# Side-chain swaps in a minibinder against a Roseivirga LprI-like protein

The target is the lysozyme inhibitor LprI-like N-terminal domain-containing protein from Roseivirga.

Target sequence: MKQIICLSILLNAVILQAQDFGKDLEHLAETNQKCLDKGRFMLDCERNYYTQIDSMLNVVYNHIRKPMTEKQKSDLKTAQLSWLKARDKKFNEINKEDIGLGGQDGMMFKYQRKATYVLDRINYFIKQYLNKDE

Starting minibinder sequence: SRLRRMDAGVLRVLLRLFALHQRLAPIMLEKLRERARRNGGGDPEDERRIRKAEEAFARTAREDDARVEELRRAVREAR

This is the structural model for those sequences.
């Protein structure tokens, strides 16, 4: 029975960090830095970082929808679909740009730019929907 | 306090990304310059690649600076 009491105390002391997207983003950046510090397969590090940032956008999007009315959800979906079209256009521009870098260095640079573009949308969602607690 | 924590967290991520770009750019440029030296210098394609990379890194640095400044202002104003 002492074990059940300890688990209850442990659960009550748990800090609710699951919805601190700032901390989650810091963890992804730290993971990427550790990957790059190995000095091997650096392009894979940047691809994985982009994939993780892109996945985080979906997590944040689904989180902000939960308390919304059906009209608010529909408006958000329309805005997100418009953003996805803008993203596709931006990613095509990034892909086609002559940056002087070929091979893996060029692809790493372009993945970094794509990740930053998605991070800007995550930041917009945080500011617009999660930093308004007044 | 939770609100300030999220904004500060995003700012720290952007600063890490900017620091990463600042670290990698000179390494990538040096690879291009070493290739140009191995080719004896004066190769128009080597010179073109170096110029394009310098332009791309400078543009990205300006964009990153603007992004960081905007977020720092937002963090201050959220208080």
């Amino acid at each position: 029975m002492k074990q059940i009491i300890c688990l209850s105390i442990l659960l009550n002391a748990v800090i609710l960090q699951a919805q601190d997207f700032g901390k989650d983003l810091e963890h992804l950046a730290e993971t990427n830095q550790k990957c790059l510090d190995k000095g091997r397969f650096m392009l894979d590090c940047e691809r994985n970082y982009y994939t993780q940032i892109d996945s985080m956008l979906n997590v944040v999007y689904n989180h902000i929808r939960k308390p919304m009315t059906e009209k608010q959800k529909s408006d958000l979906k329309t805005a997100q679909l418009s953003w996805l079209k803008a993203r596709d256009k931006k990613f095509n521009e990034i892909n086609k740009e002559d940056i002087g870098l070929g091979g893996q260095d060029g692809m790493m640079f372009k993945y970094q730019r794509k990740a930053t573009y998605v991070l800007d949308r995550i930041n917009y969602f945080i500011k617009q929907y999660l930093n308004k607690d007044e | 306090s939770r609100l300030r924590r999220m904004d500060a967290g995003v700012l720290r991520v952007l600063l890490r990304l900017f620091a990463l770009h600042q670290r990698l750019a000179p390494i990538m440029l040096e690879k291009l310059r070493e290739r140009a030296r191995r080719n004896g210098g004066g190769d128009p394609e080597d010179e073109r690649r170096i110029r394009k990379a310098e332009e791309a890194f400078a543009r990205t640095a300006r964009e990153d600076d603007a992004r960081v400044e905007e977020l720092r202002r937002a963090v201050r104003e959220a208080r």

All structures and binding outcomes described here are computed predictions, not measurements.

Round 1. The swap R5->P falls near the start of the binder's first helix, where R5 forms a salt bridge with target D20. Its predicted effect on binding, judged against the starting design, is an improvement. P5 only grazes target G22, but binder V10 gains contact with target L119 and binder V13 with target Y49, while some polar links farther along the helix disappear. Proline often suits a helix's first turn, so it may help by changing how the helix sits. P5 is carried forward.

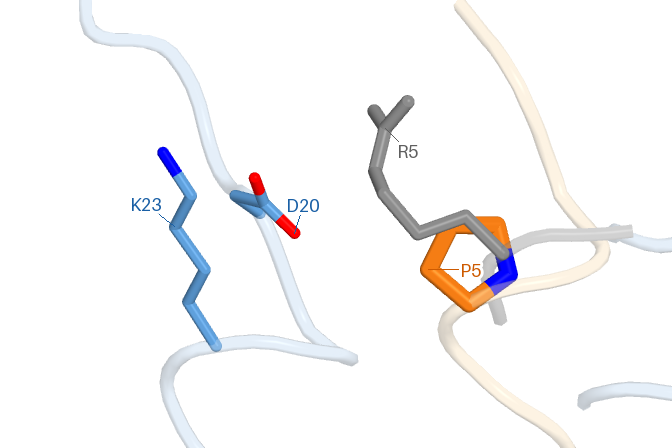
R5->P near target D20 and K23, with the old side chain in gray, the new one in orange and target residues in blue. Only one of the repeated predictions is pictured each time, with dashes for its possible hydrogen bonds; some don't hold up in repeat predictions, and the text doesn't count them.

Round 2. L32->K puts a charge late in the first helix, where the leucine rests against target L101. From what the model says, this likely diminishes binding. K32 hydrogen bonds to the backbone of target G100, apparently a poor exchange for hydrophobic contact between leucines. L32 stays.

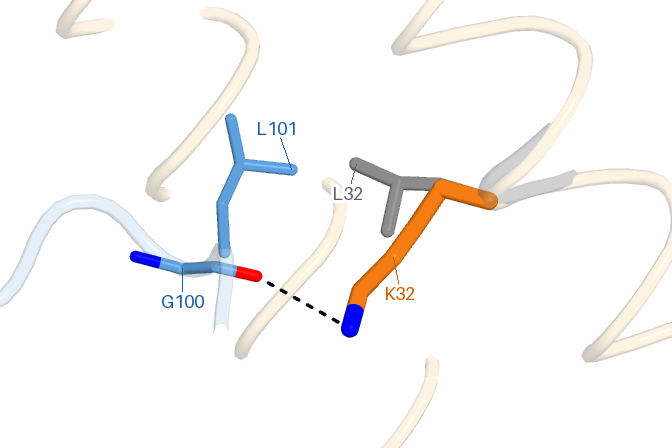
L32->K beside target G100 and L101, with the old binder superimposed on the new pose.

Round 3. A74->Y enlarges a residue near the end of the second helix that only just reaches target K127. In summary, the prediction is a neutral change. The tyrosine does lie against K127, but extra contact at this edge of the interface seems to be worth little, and the swap is not kept.

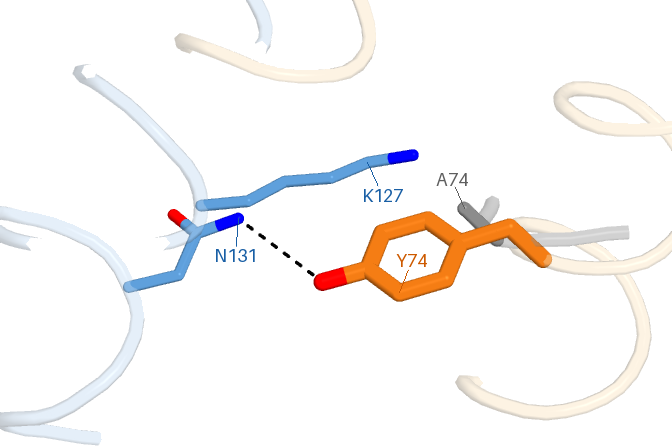
A74->Y with target K127 and N131.

Round 4. R49->W replaces a second-helix arginine that leans on G100, in a target loop. The way I read the prediction, it is a loss for binding. The tryptophan spreads across target D98, I99 and G100, but the binder shifts and its V13 leaves target Y49 and I53. The bulky ring may fit only at the expense of contacts elsewhere, and R49 is retained.

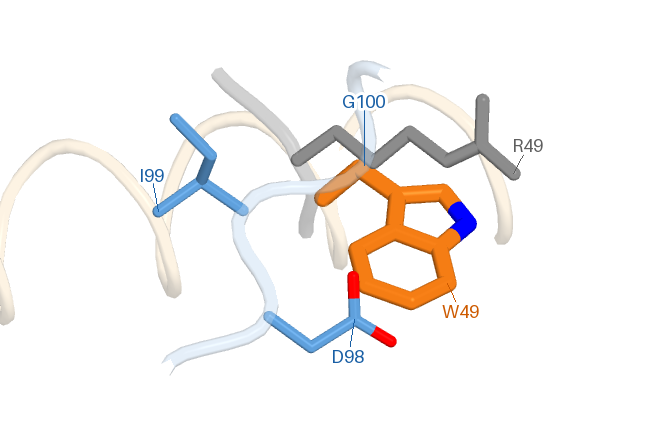
R49->W against target D98, I99 and G100.

Round 5. L32->A trims the binder leucine that meets target L101. Judged against the best design so far, the computed effect is a reduction in binding. Alanine hardly reaches L101, and binder A56 loses target F109. Taken with the lysine result, this suggests that position 32 needs enough nonpolar bulk to cover L101, so the leucine stays.

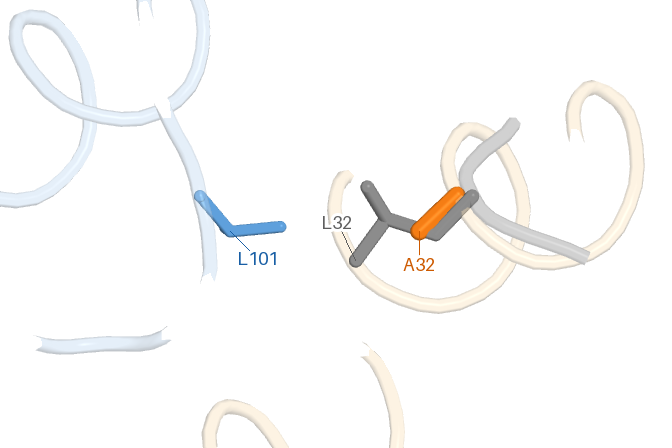
L32->A next to target L101, with the old binder overlaid on the new pose.

Round 6. F57->E puts an acid in place of the second-helix ring that sits against target L101 and F109. The model indicates that this likely weakens binding. E57 finds no lasting partner, and binder L20 and K52 lose their contacts with target L36 and I99, respectively. A carboxylate is costly to strip of water and presumably suits this greasy patch badly. F57 remains.

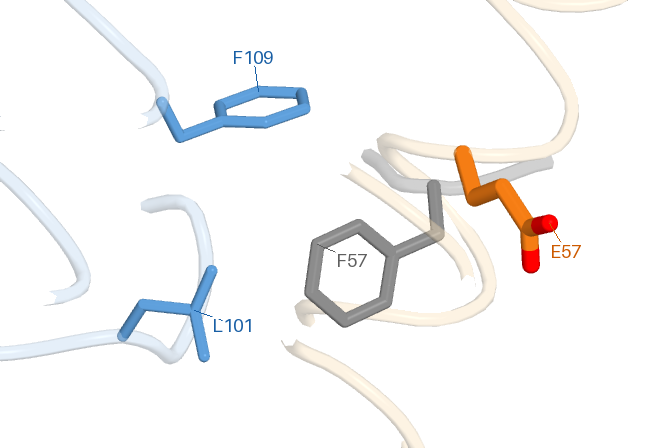
F57->E with target L101 and F109.

Round 7. R48->K keeps the positive charge at a second-helix position that forms a salt bridge with target D98. The predicted result, in short, is a setback. K48 makes no stable contact with the target, and although binder K52 now pairs with D98, the first helix loses its hold on target Y49 and L119. Charge alone appears insufficient, perhaps because lysine lacks arginine's broad hydrogen-bonding head. The swap is dropped.

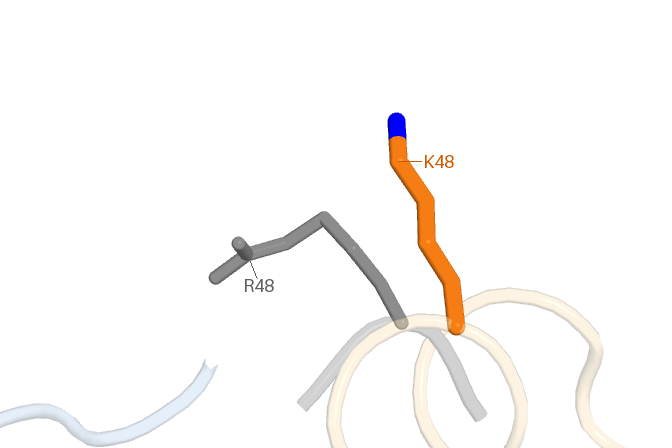
R48->K, with the old binder superimposed on the new pose and no target residue near enough to be shown.

Round 8. K52->H changes the second-helix lysine that lies along target I99. As I see the prediction, this is a large loss for binding. H52 contacts target D98 instead and hydrogen bonds to its backbone. The binder moves, and its M6 comes away from target F21, I126 and L130. I suspect that losing this distant hydrophobic cluster far outweighs the new bond. K52 stays.

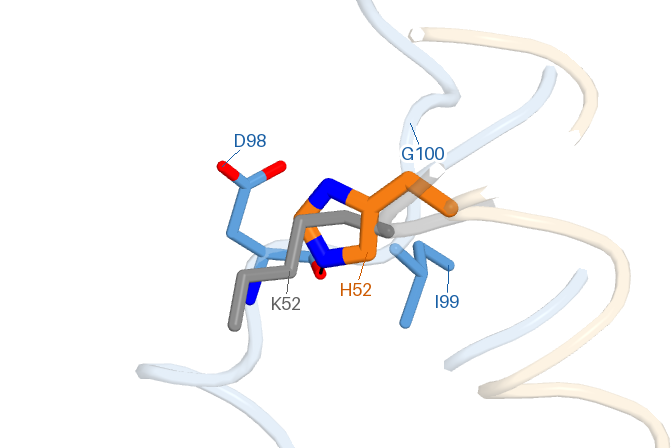
K52->H beside target D98, I99 and G100.

Round 9. R49->Q gives the binder a shorter, uncharged side chain where arginine rests on target G100. The expected effect on binding, relative to the best design so far, is a steep reduction. Glutamine merely brushes G100, the binder changes position, and its M6 again loses target F21, I126 and L130. The arginine, which is kept, may help set how the whole binder docks.

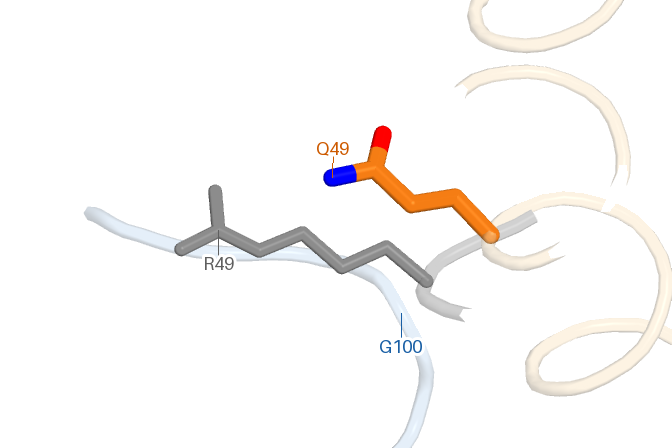
R49->Q near target G100.

Round 10. R49->V replaces the same arginine over target G100 with a small, branched residue. According to the model, binding likely falls sharply. Valine still sits against G100, yet the binder shifts and its M6 parts from target F21 and I126. Touching G100 seems not to be enough: every replacement here disturbs the pose, which points to arginine's length or charge. R49 stays.

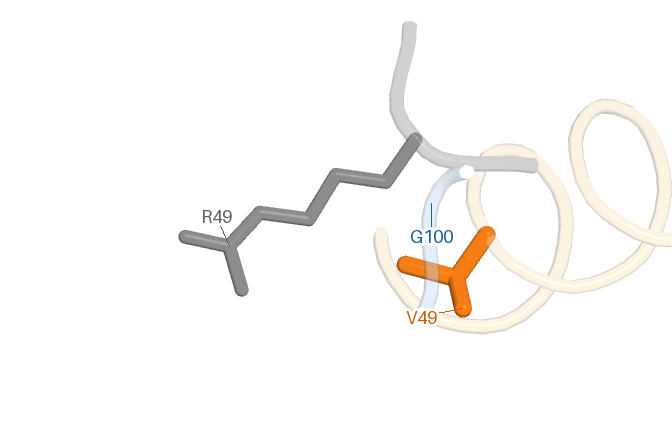
R49->V near target G100.

Round 11. R16->L alters a first-helix arginine that lies across target A29, Q33 and Y49 and hydrogen bonds to Q33. The computed verdict is a setback. Of those partners leucine keeps only A29, and binder V13 also loses target Y49. This partly polar surface probably prefers a long side chain that can donate hydrogen bonds, and R16 is retained.

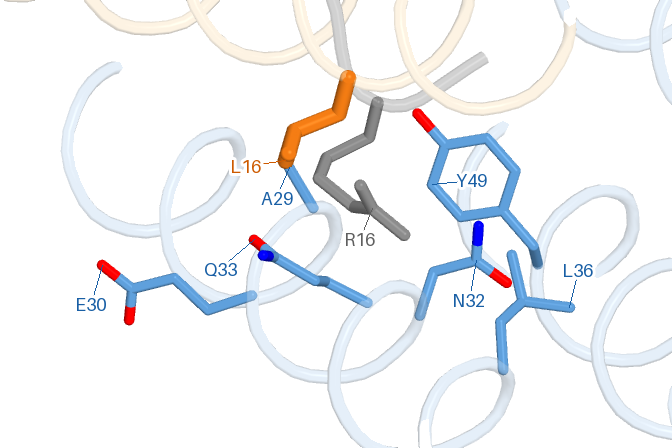
R16->L among target A29, E30, N32, Q33, L36 and Y49.

Round 12. M28->L exchanges one hydrophobic residue for another where the first helix meets target L101 and D105. To my eye, the prediction makes it a non-event for binding. Leucine keeps those neighbors and adds target M108 and F109, but the pose changes and binder M6 loses target F21 and L130. The local gain and distant loss may cancel. M28 stays.

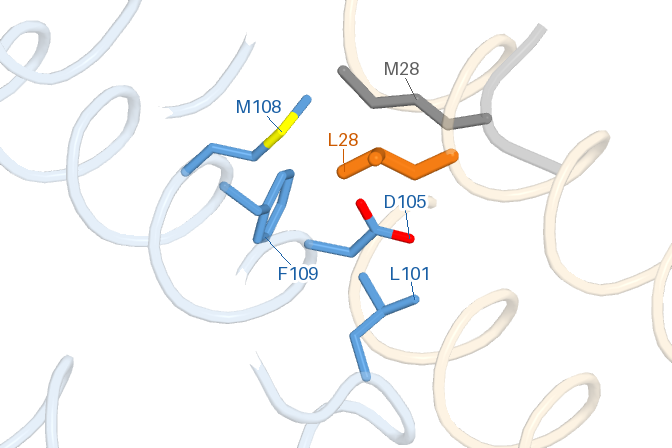
M28->L with target L101, D105, M108 and F109, the old binder overlaid on the new pose.

Round 13. L71->Q places an amide late in the second helix, where leucine only skims target N123. Against the best design so far, the predicted effect on binding is an improvement. Q71 hydrogen bonds to target N123 and K127, while binder V13 trades target Y49 for E26 and binder R16 gains target E30. The likely reason is that glutamine can satisfy polar groups that leucine cannot. Q71 is carried forward alongside P5.

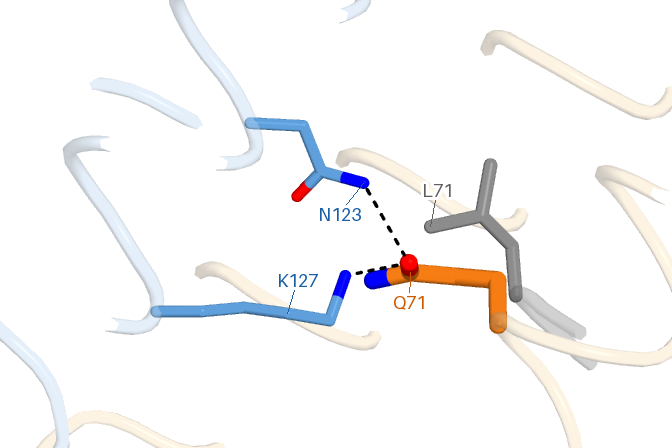
L71->Q with target N123 and K127.

Round 14. D7->L removes an aspartate early in the first helix that hydrogen bonds to target N131. From what the model says, it likely has no real effect on binding. Leucine settles against target K127, and binder L17 picks up target Q112 and T116. The added packing may simply offset the lost bond, and D7 is kept.

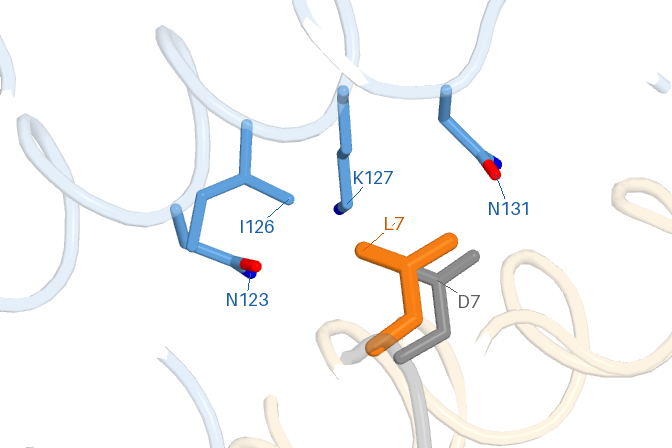
D7->L near target N123, I126, K127 and N131.

Round 15. T60->F introduces a ring midway along the second helix, where threonine makes only glancing contact with target F109. The prediction amounts to a neutral change. F60 lies against target R113 and binder L24 gains target F109, but binder K52 and A53 lose packing with target I99 and L101, respectively. The extra bulk seems to redistribute contact without improving the fit, so T60 stays.

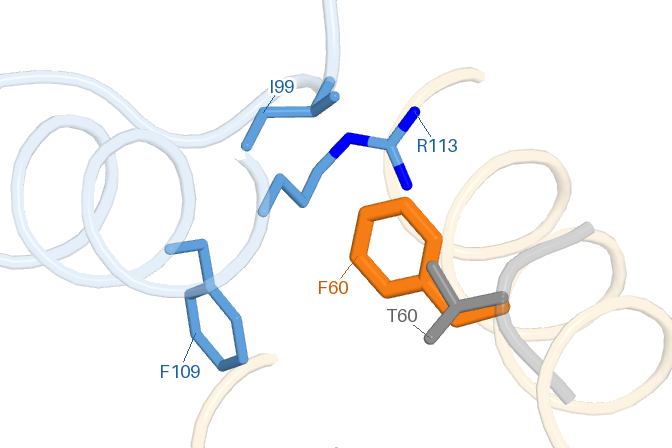
T60->F among target I99, F109 and R113.

Round 16. R48->H changes the binder arginine paired with target D98. I read the modelled result as a non-event for binding. Histidine replaces the salt bridge with a hydrogen bond to D98. Lysine lost that partner and fared worse, albeit in a design without Q71, so a direct polar link may matter more than charge. R48 is left in place.

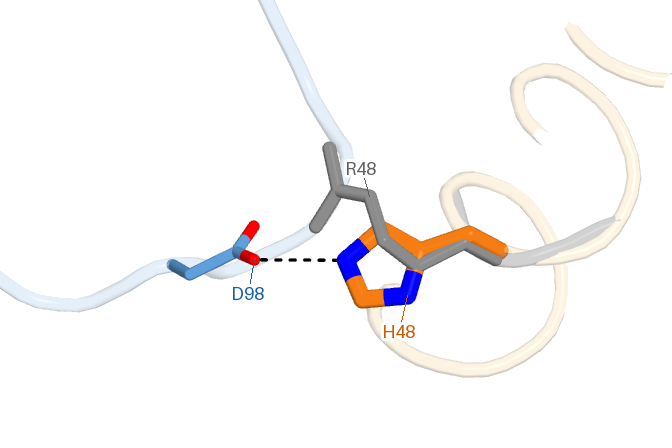
R48->H beside target D98.

Round 17. R59->A cuts back a second-helix arginine that forms a salt bridge with target E97 but also sits close to target R113. Its computed effect, compared with the best design so far, is neutral. Alanine has no persistent contact with the target. Removing an attraction and a repulsion together plausibly leaves the balance unchanged, and the swap is not adopted.

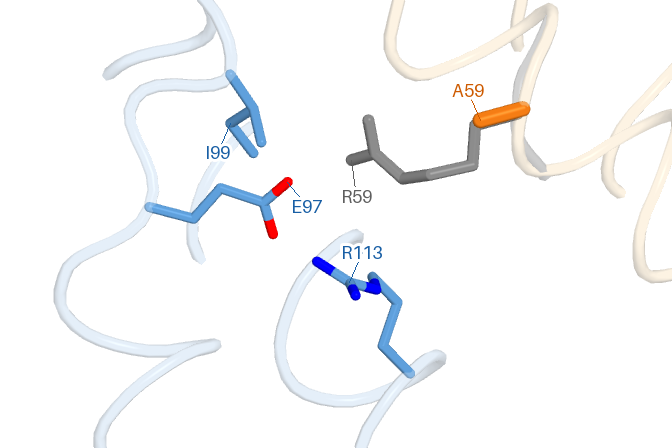
R59->A with target E97, I99 and R113.

Round 18. M28->H puts a polar ring where the binder's methionine touches target L101, D105 and M108. The model suggests that binding is likely about the same. Histidine keeps L101 and D105 and gives up M108, but it also hydrogen bonds to D105, which may compensate. M28 is retained.

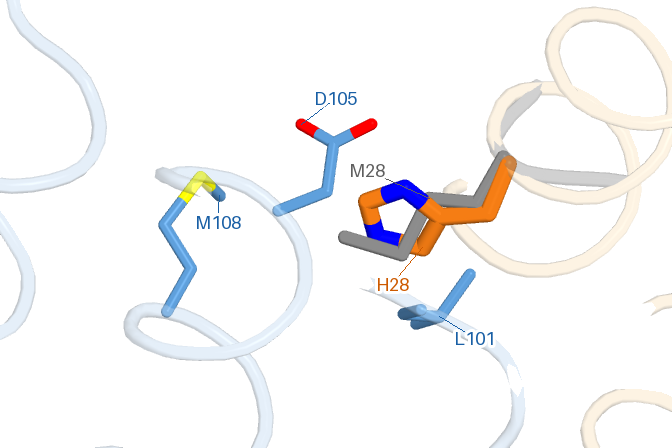
M28->H beside target L101, D105 and M108.

The best design overall carries R5->P and L71->Q. It is predicted to bind far better than the starting design, and its interface is modelled with confidence.

Final sequence: SRLRPMDAGVLRVLLRLFALHQRLAPIMLEKLRERARRNGGGDPEDERRIRKAEEAFARTAREDDARVEEQRRAVREAR

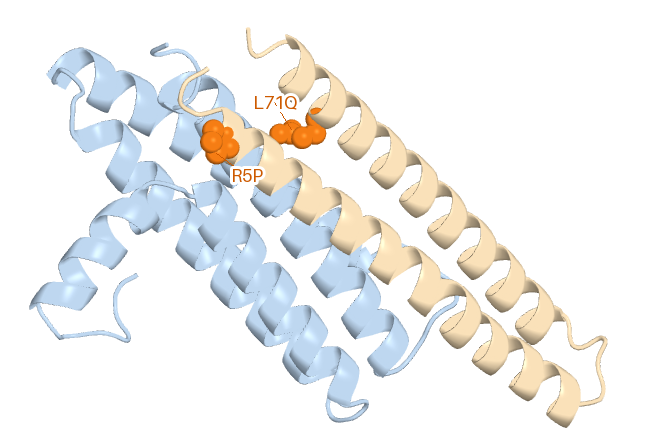
The whole final complex, with the target in pale blue, the binder in pale orange and the side chains from R5->P and L71->Q as orange spheres.

What the predictions favor for this target is a firm hold on its loop from D98 to L101 and on nearby F109. The binder needs substantial hydrophobic side chains there, with L32 against target L101 and F57 against both L101 and F109. Around them, the model prefers the long, basic R49 and K52, and a residue at 48 that can bond directly to target D98, either arginine or histidine.

Along the target's helices, the predictions favor arginine over leucine at binder position 16, and a hydrogen-bonding glutamine at 71 facing target N123 and K127. They also favor proline at 5, next to binder M6, which nestles against target F21, I126 and L130. M6 is never swapped, but it loses contacts in all of the largest predicted setbacks. Binder positions 7, 28, 59, 60 and 74 accept the swaps tried with little predicted change.

The things to avoid are charge or lost bulk against target L101, lysine at binder position 48, and replacing binder R49 or K52. A new local contact is best judged together with the rest of the interface, because several swaps that add one also move the binder and loosen its modelled grip at the far end.